Biochemist: The target is a bulb-type lectin domain-containing protein: MAYSAAGLVKMGSGGGFNIYFYRSLDTAATVNSAAYFNSAVDFLNVGDLIIQQQVGGSVATPTSVTAGTLMWVLSNNGTAVDVSDGTAIVVTDGD

The starting antibody Fv, with heavy (HC) and light (LC) chains each numbered sequentially, is: VH: QVQLVQSGAEVKKPGASVKVSCKASGYTSKHDLTHWVRQAPGQGLEWMGYINANKDRTKYNEKFKGKATMTSDTSASTAYMELSSLRSDDTAVYYCARNYGITFILYYWGQGTTVTVSS VL: DIVMTQSPSTLSASVGDRVTITCKASQSVDYDLAWYQQKPGKAPKLLISDATTLQSGVPSRFSGSGSGTEFTLTISSLQPDDFATYFCQQANTSPYTFGQGTKLEIK

Predicted complex (target, then binder):
């Protein structure tokens, strides 16, 4: 699977920085790979935060949340976007 | 709630150039891209590229590189597409269109500009 | 380039019919698919975004389904205003290619 614009939602902005939510069926490793966000070069800026979420089912009607990661947009040269590997968001329920 | 108004029809001879304008009014966003789409007589739609006026950045369909040049005048809320070295098979209706939000789906369309190239 | 193939190219139908138009992508475009309606001499009009999302002001008899490589536009009960040409477009990978179109004609 590959980047899907349908999964990218702008959640907020302040001080010139944006916060995005990115939902897909792809793993964090796939999402943080080189070139994954290249289609979004005109939307993403250095320093933007992407809240990555892997779901089961579909993006429109997810049946589960299987992984999550906080990622920085590290660079954008107008043709390529690089994101950080990110920090995992715990999805296990300790109760 | 964006309205796109394009310049009028053009009749040109082979070898000439033409510049089509697309003026936007209404709500705008920094994510808005102005796309250009071609439709030859009796044919389907072809995506030509877009311009990001806010970042002065263009993306072209490779098929139209060297044929089309996209520019903008942000102070006039107007995008332009120039076609060079016109040939008879450049005869088409040219649409400008805009996305809404962070997507490449075309929500708003201009009325189209007919360019006719005849000898 | 991702090739978008619509079928049928021409569809003849009567008012009240249920019609379906399919769009096939040469590789996965996930949910990044739009359907447009175009009447002669007019600009295309967006009907469906993101494969399934009905646009405001579009009658509920229109629906979209599918993901990945196969997509369907359905009109549940055809009305006179629906005779037009329909295009799909993928918005996943540049160049953002259109299907060749489906002309829906009165029978």

Structural biologist: All structures and binding effects here are computed rather than measured, so they may be mistaken.

Biochemist: What does HC Asn99Asp do?

Structural biologist: It is predicted to be very damaging. HC Asn99, in CDR-H3, only grazes target Phe43, and the mutant cannot be placed reliably on the target. So slight a contact doesn't explain so large a loss.

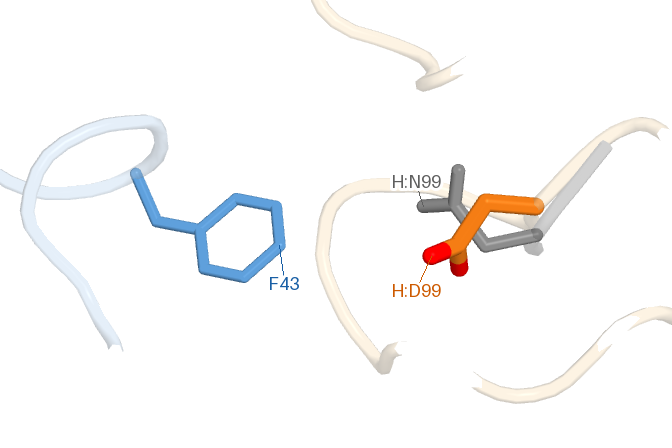
HC Asn99Asp is overlaid on the baseline pose near target Phe43, with the old side chain gray, the new one orange and the target blue. Each close-up shows one of several predicted models, with close polar atoms joined by dashes; the text follows the consensus of the predictions, so the two can differ.

Biochemist: And HC Gly101His, in the same loop?

Structural biologist: The calculation is indifferent, so the baseline stays. The glycine brushes target Phe43, while histidine finds no lasting partner. Elsewhere, HC His31 gains a hydrogen bond to target Tyr20, and HC Lys30 no longer sits near target Lys10.

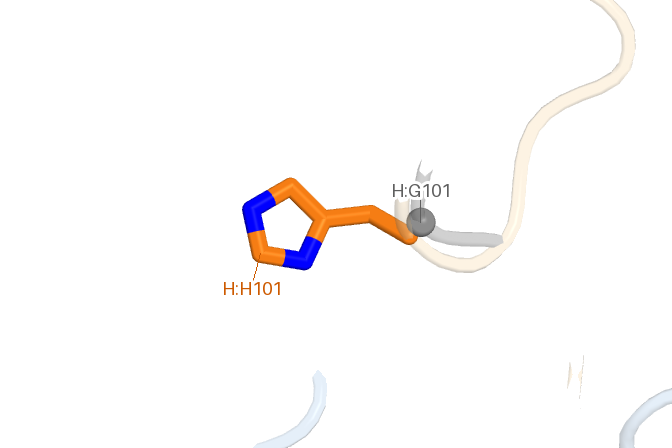
HC Gly101His is shown with no target residue near enough to draw.

Biochemist: What about HC Asn52Tyr with HC Gly101Leu?

Structural biologist: This mutant is expected to be a much weaker binder. HC Asn52, in CDR-H2, rests against target Asp42 and hydrogen-bonds to it, and no dependable pose emerges after the change. Tyrosine may be too bulky there, though the leucine could contribute.

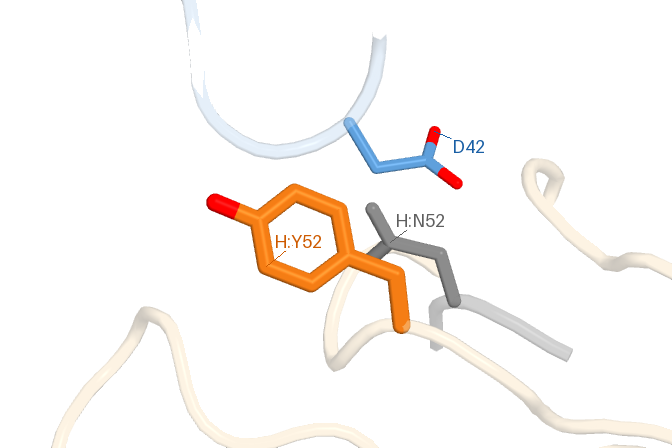
HC Asn52Tyr is shown with target Asp42.

Biochemist: How do HC Thr103Phe and HC Phe104Tyr fare together?

Structural biologist: The calculation strongly disfavors them. In CDR-H3, HC Thr103 skims target Phe43, and HC Phe104 lies against target Ser39 and Phe43. The added bulk may crowd this patch, but the mutant's placement is too uncertain to tell.

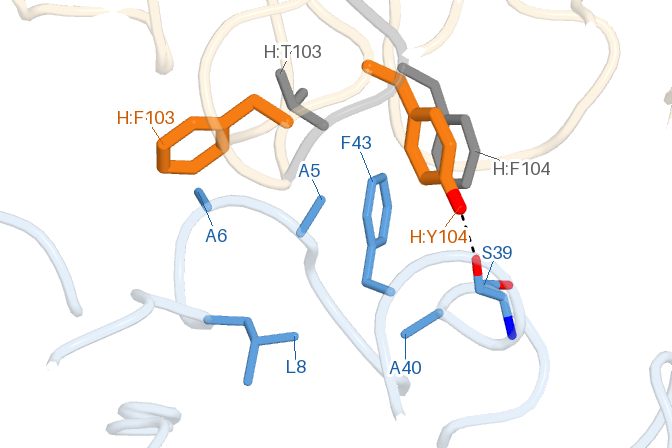
HC Thr103Phe and Phe104Tyr appear with target Ala5, Ala6, Leu8, Ser39, Ala40 and Phe43.

Biochemist: What happens with LC Asp30Val?

Structural biologist: The modelled interface improves, and this becomes the baseline. The CDR-L1 aspartate touches target Ser4; valine keeps that contact and reaches target Met1, while LC Tyr31 settles against target Val59. A small nonpolar group plausibly suits a spot where the carboxylate has no charged partner.

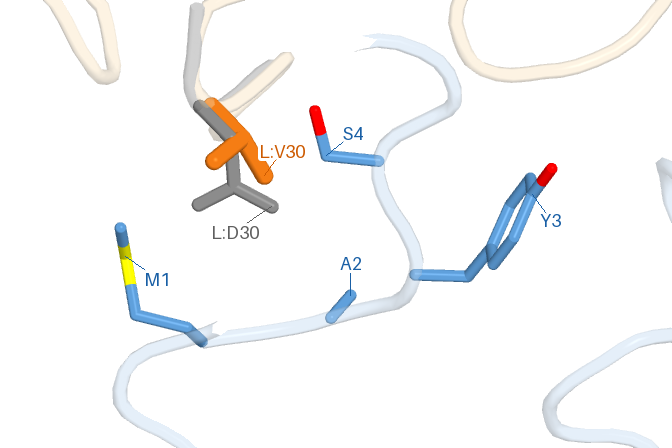
LC Asp30Val is shown with target Met1, Ala2, Tyr3 and Ser4.

Biochemist: And HC Tyr50Trp with LC Asp32Leu?

Structural biologist: They are expected to hurt badly. HC Tyr50, in CDR-H2, hydrogen-bonds to target Asp42, and LC Asp32, in CDR-L1, to target Ser4 and the backbone of Ala5 and Ala6. The mutant has no trustworthy pose. Leucine's side chain cannot hydrogen-bond and tryptophan lacks the hydroxyl, so either could be responsible.

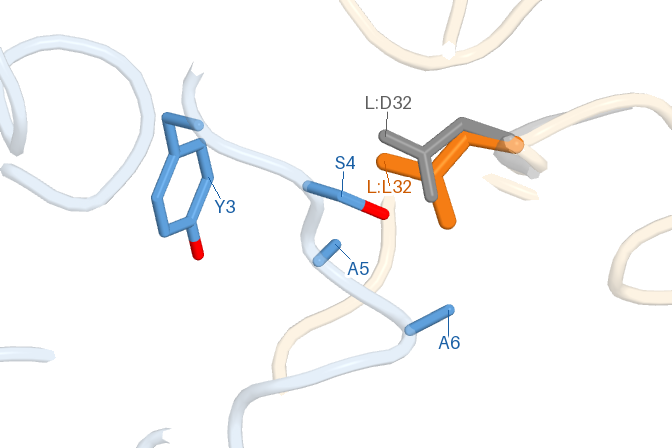
LC Asp32Leu is overlaid on the baseline pose beside target Tyr3, Ser4, Ala5 and Ala6.

Biochemist: What of HC His31Asp with HC Lys55Asn?

Structural biologist: The pair is predicted to be tolerated, without benefit, and isn't kept. In CDR-H1, aspartate trades histidine's packing against target Lys10 for a salt bridge and still touches Phe43. HC Ile102 also reaches that lysine. In CDR-H2, however, the shorter asparagine loses the hydrogen bond from HC Lys55 to target Asn45. Gain and loss may cancel.

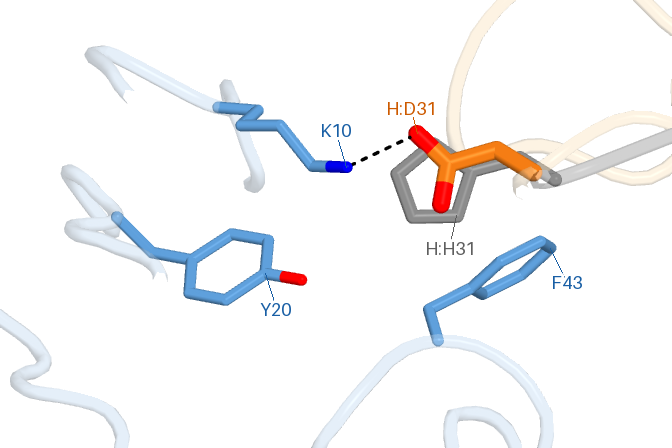
HC His31Asp appears with target Lys10, Tyr20 and Phe43.

Biochemist: How does HC Lys30Asn compare?

Structural biologist: Predicted binding is about the same, so the baseline holds. Asparagine removes a CDR-H1 positive charge from beside target Lys10 but makes no stable contact itself, while HC His31 gains a hydrogen bond to target Tyr20. Relieving the repulsion alone seems insufficient.

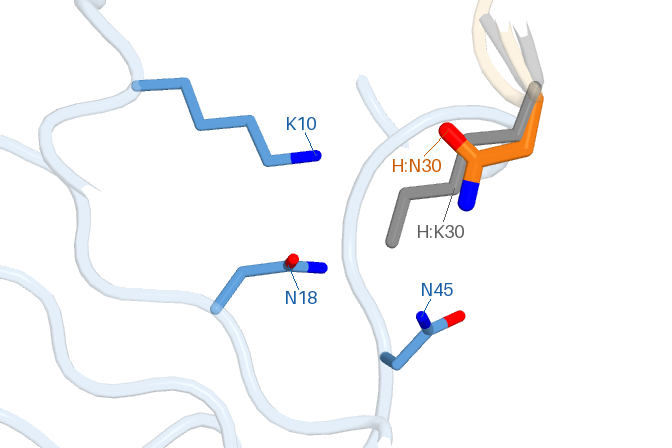
HC Lys30Asn is shown with target Lys10, Asn18 and Asn45.

Biochemist: And HC Ile102Val?

Structural biologist: It is predicted to be advantageous and is carried forward. The CDR-H3 isoleucine contacts target Leu8, Val9, Tyr20 and Phe43. Valine retains only Leu8 and Phe43, and HC His31 hydrogen-bonds to target Tyr20. The smaller side chain may fit more comfortably; that hydrogen bond also appears in neutral mutants, so it is unlikely to be the whole reason.

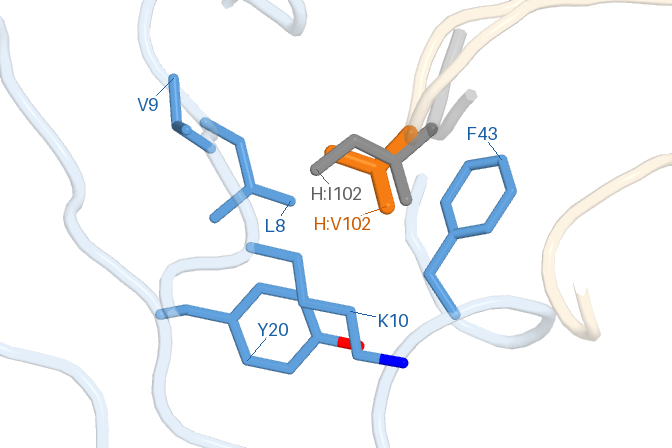
HC Ile102Val appears with target Leu8, Val9, Lys10, Tyr20 and Phe43.

Biochemist: What comes of HC Asn52Asp with LC Asp32Glu?

Structural biologist: The modelled interface deteriorates sharply, leaving no reliable pose. HC Asn52Asp replaces a hydrogen-bond donor to target Asp42 with a like charge. LC Asp32Glu keeps its charge but lengthens a side chain bonded to target Ser4, Ala5 and Ala6. Repulsion, poor reach or both could explain it.

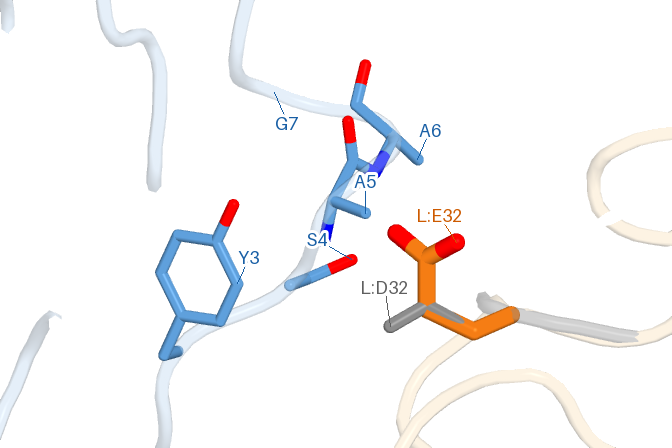
LC Asp32Glu is overlaid on the baseline pose beside target Tyr3, Ser4, Ala5, Ala6 and Gly7.

Biochemist: What about HC Phe104Tyr with HC Tyr107His?

Structural biologist: The calculation sees little difference, and neither is kept. The new tyrosine preserves the contact with target Phe43, touches Ser39 and hydrogen-bonds to its backbone. HC position 107, also in CDR-H3, has no persistent contact either way. This points to HC Thr103Phe as the likelier problem in the earlier pair, although the baseline has since changed.

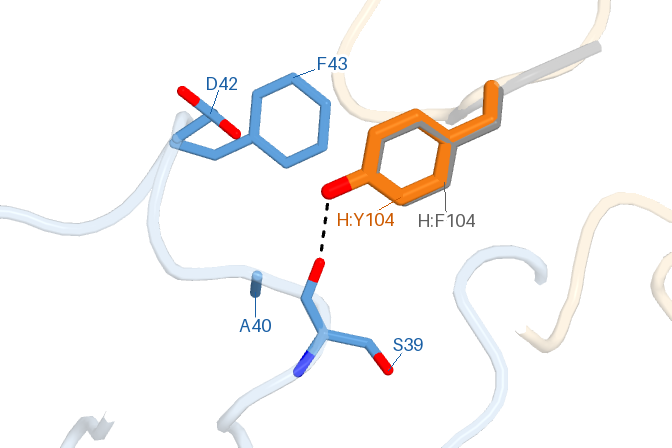
HC Phe104Tyr is shown with target Ser39, Ala40, Asp42 and Phe43.

Biochemist: And HC Val102Tyr?

Structural biologist: That mutant is expected to be a weaker binder, so valine stays. Tyrosine keeps target Phe43 but gives up Leu8, lying against Lys10 and Tyr20 and hydrogen-bonding to the lysine. HC Leu33 gains contact with target Asp42, but HC His31 loses its hold on target Lys10 and Tyr20. The large ring appears to compete with that histidine.

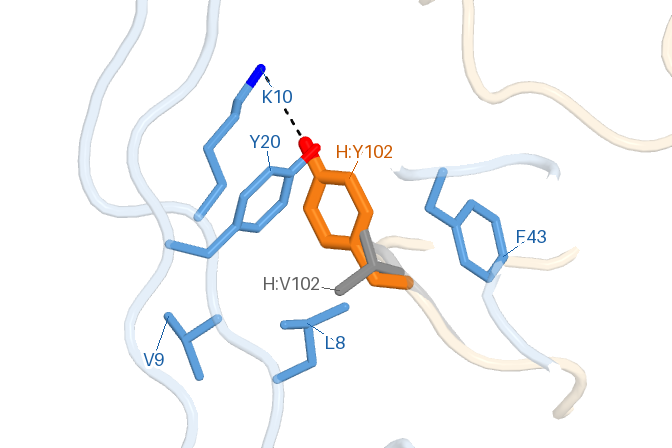
HC Val102Tyr appears with target Leu8, Val9, Lys10, Tyr20 and Phe43.

Biochemist: How do HC Lys30Glu and HC Gly101Glu fare?

Structural biologist: They are favored by the calculation, and both join the baseline. HC Lys30 has no steady partner by this stage, whereas glutamate forms a salt bridge with target Lys10 and a hydrogen bond to Asn18. HC Glu101, like glycine, only grazes target Phe43. HC Leu33 gains packing against target Asp42, and LC Asp32 loses its packing against target Ala5. The charge pairing is the likelier cause, but neither mutation is isolated.

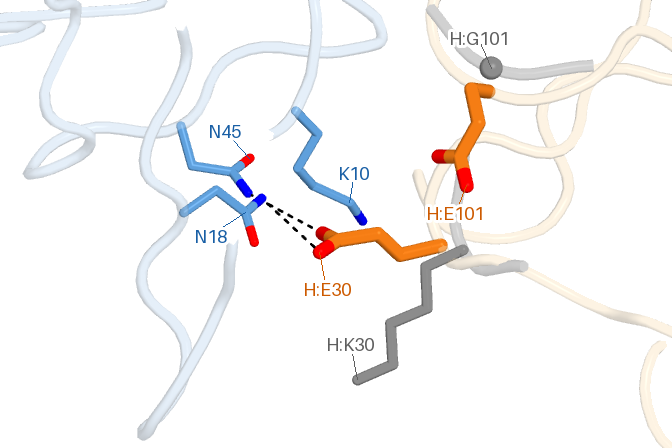
HC Lys30Glu and Gly101Glu are shown with target Lys10, Asn18 and Asn45.

Biochemist: What happens with HC His31Tyr and HC Arg57Ser?

Structural biologist: They are expected to hurt and are dropped. Tyrosine keeps histidine's hydrogen bond to target Tyr20 and swaps the one to Lys10 for Asn18, while HC Glu30 loses its salt bridge. In CDR-H2, serine hydrogen-bonds to target Asp42 but forfeits arginine's salt bridge there and its bond to the target Val41 backbone. The lost charge pairs may outweigh new contacts from LC Tyr31 to target Ser58 and Val59.

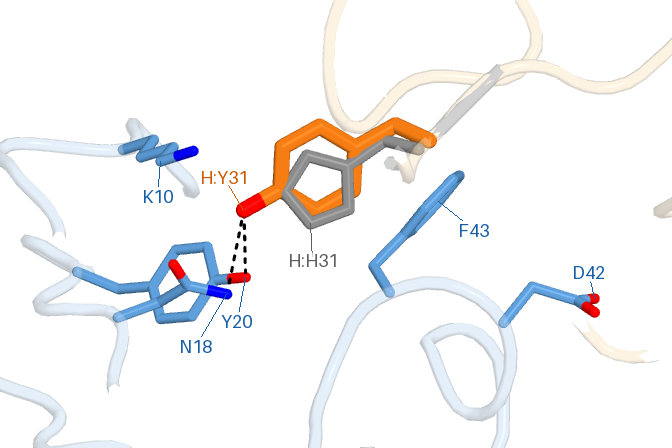
HC His31Tyr appears with target Lys10, Asn18, Tyr20, Asp42 and Phe43.

Biochemist: And LC Tyr31Ile?

Structural biologist: It is predicted to be tolerated, with no gain, so tyrosine stays. This CDR-L1 residue exchanges contact with target Val59 for contact with Ala6, apparently an even trade.

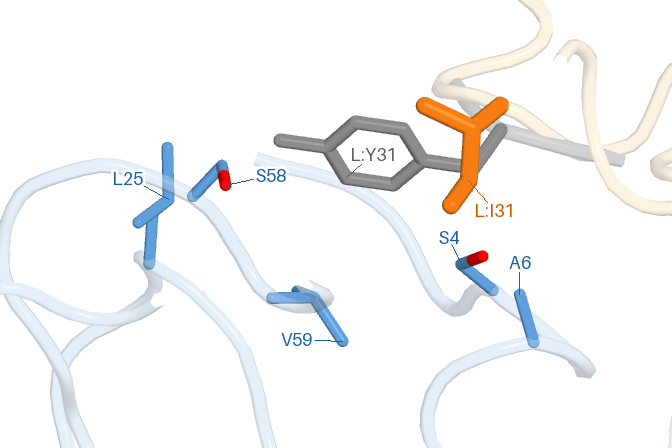
LC Tyr31Ile is shown with target Ser4, Ala6, Leu25, Ser58 and Val59.

Biochemist: Which design ranks highest overall?

Structural biologist: The one with LC Asp30Val and HC Lys30Glu, Gly101Glu and Ile102Val. It is expected to be a much stronger binder than the start, with moderate confidence in its modelled interface: VH: QVQLVQSGAEVKKPGASVKVSCKASGYTSEHDLTHWVRQAPGQGLEWMGYINANKDRTKYNEKFKGKATMTSDTSASTAYMELSSLRSDDTAVYYCARNYEVTFILYYWGQGTTVTVSS VL: DIVMTQSPSTLSASVGDRVTITCKASQSVVYDLAWYQQKPGKAPKLLISDATTLQSGVPSRFSGSGSGTEFTLTISSLQPDDFATYFCQQANTSPYTFGQGTKLEIK

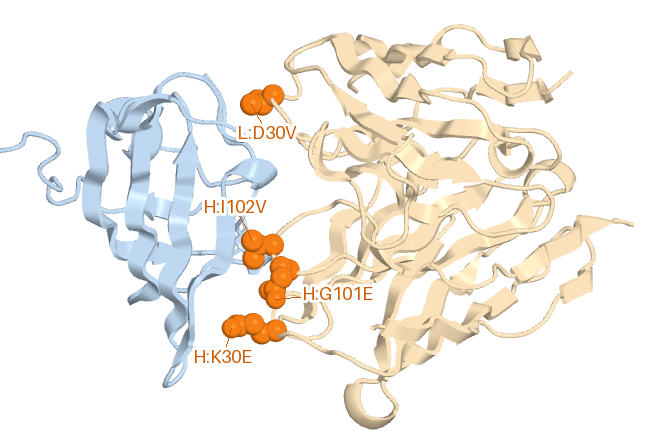
The final complex has the target in pale blue, the binder in pale orange and the side chains that differ from the start as orange spheres.

Biochemist: So what does this target want from a binder?

Structural biologist: The predictions favor surrounding target Asp42 with hydrogen-bond donors and positive charge, from HC Tyr50, Asn52 and Arg57. They favor covering target Phe43 with HC His31, Leu33, a compact Val102 and an aromatic ring at 104. Near target Lys10, Asn18 and Tyr20, the preferred design pairs an acidic HC Glu30 with HC His31. At the target's N-terminus, it uses nonpolar LC Val30, with short, polar LC Asp32 and Asn92 bonding to the target backbone.

They disfavor aspartate at HC 99 and tyrosine at HC 102. On evidence from paired mutations only, they also caution against bulk at HC 103 and against disturbing LC Asp32 or the side chains that bond to target Asp42.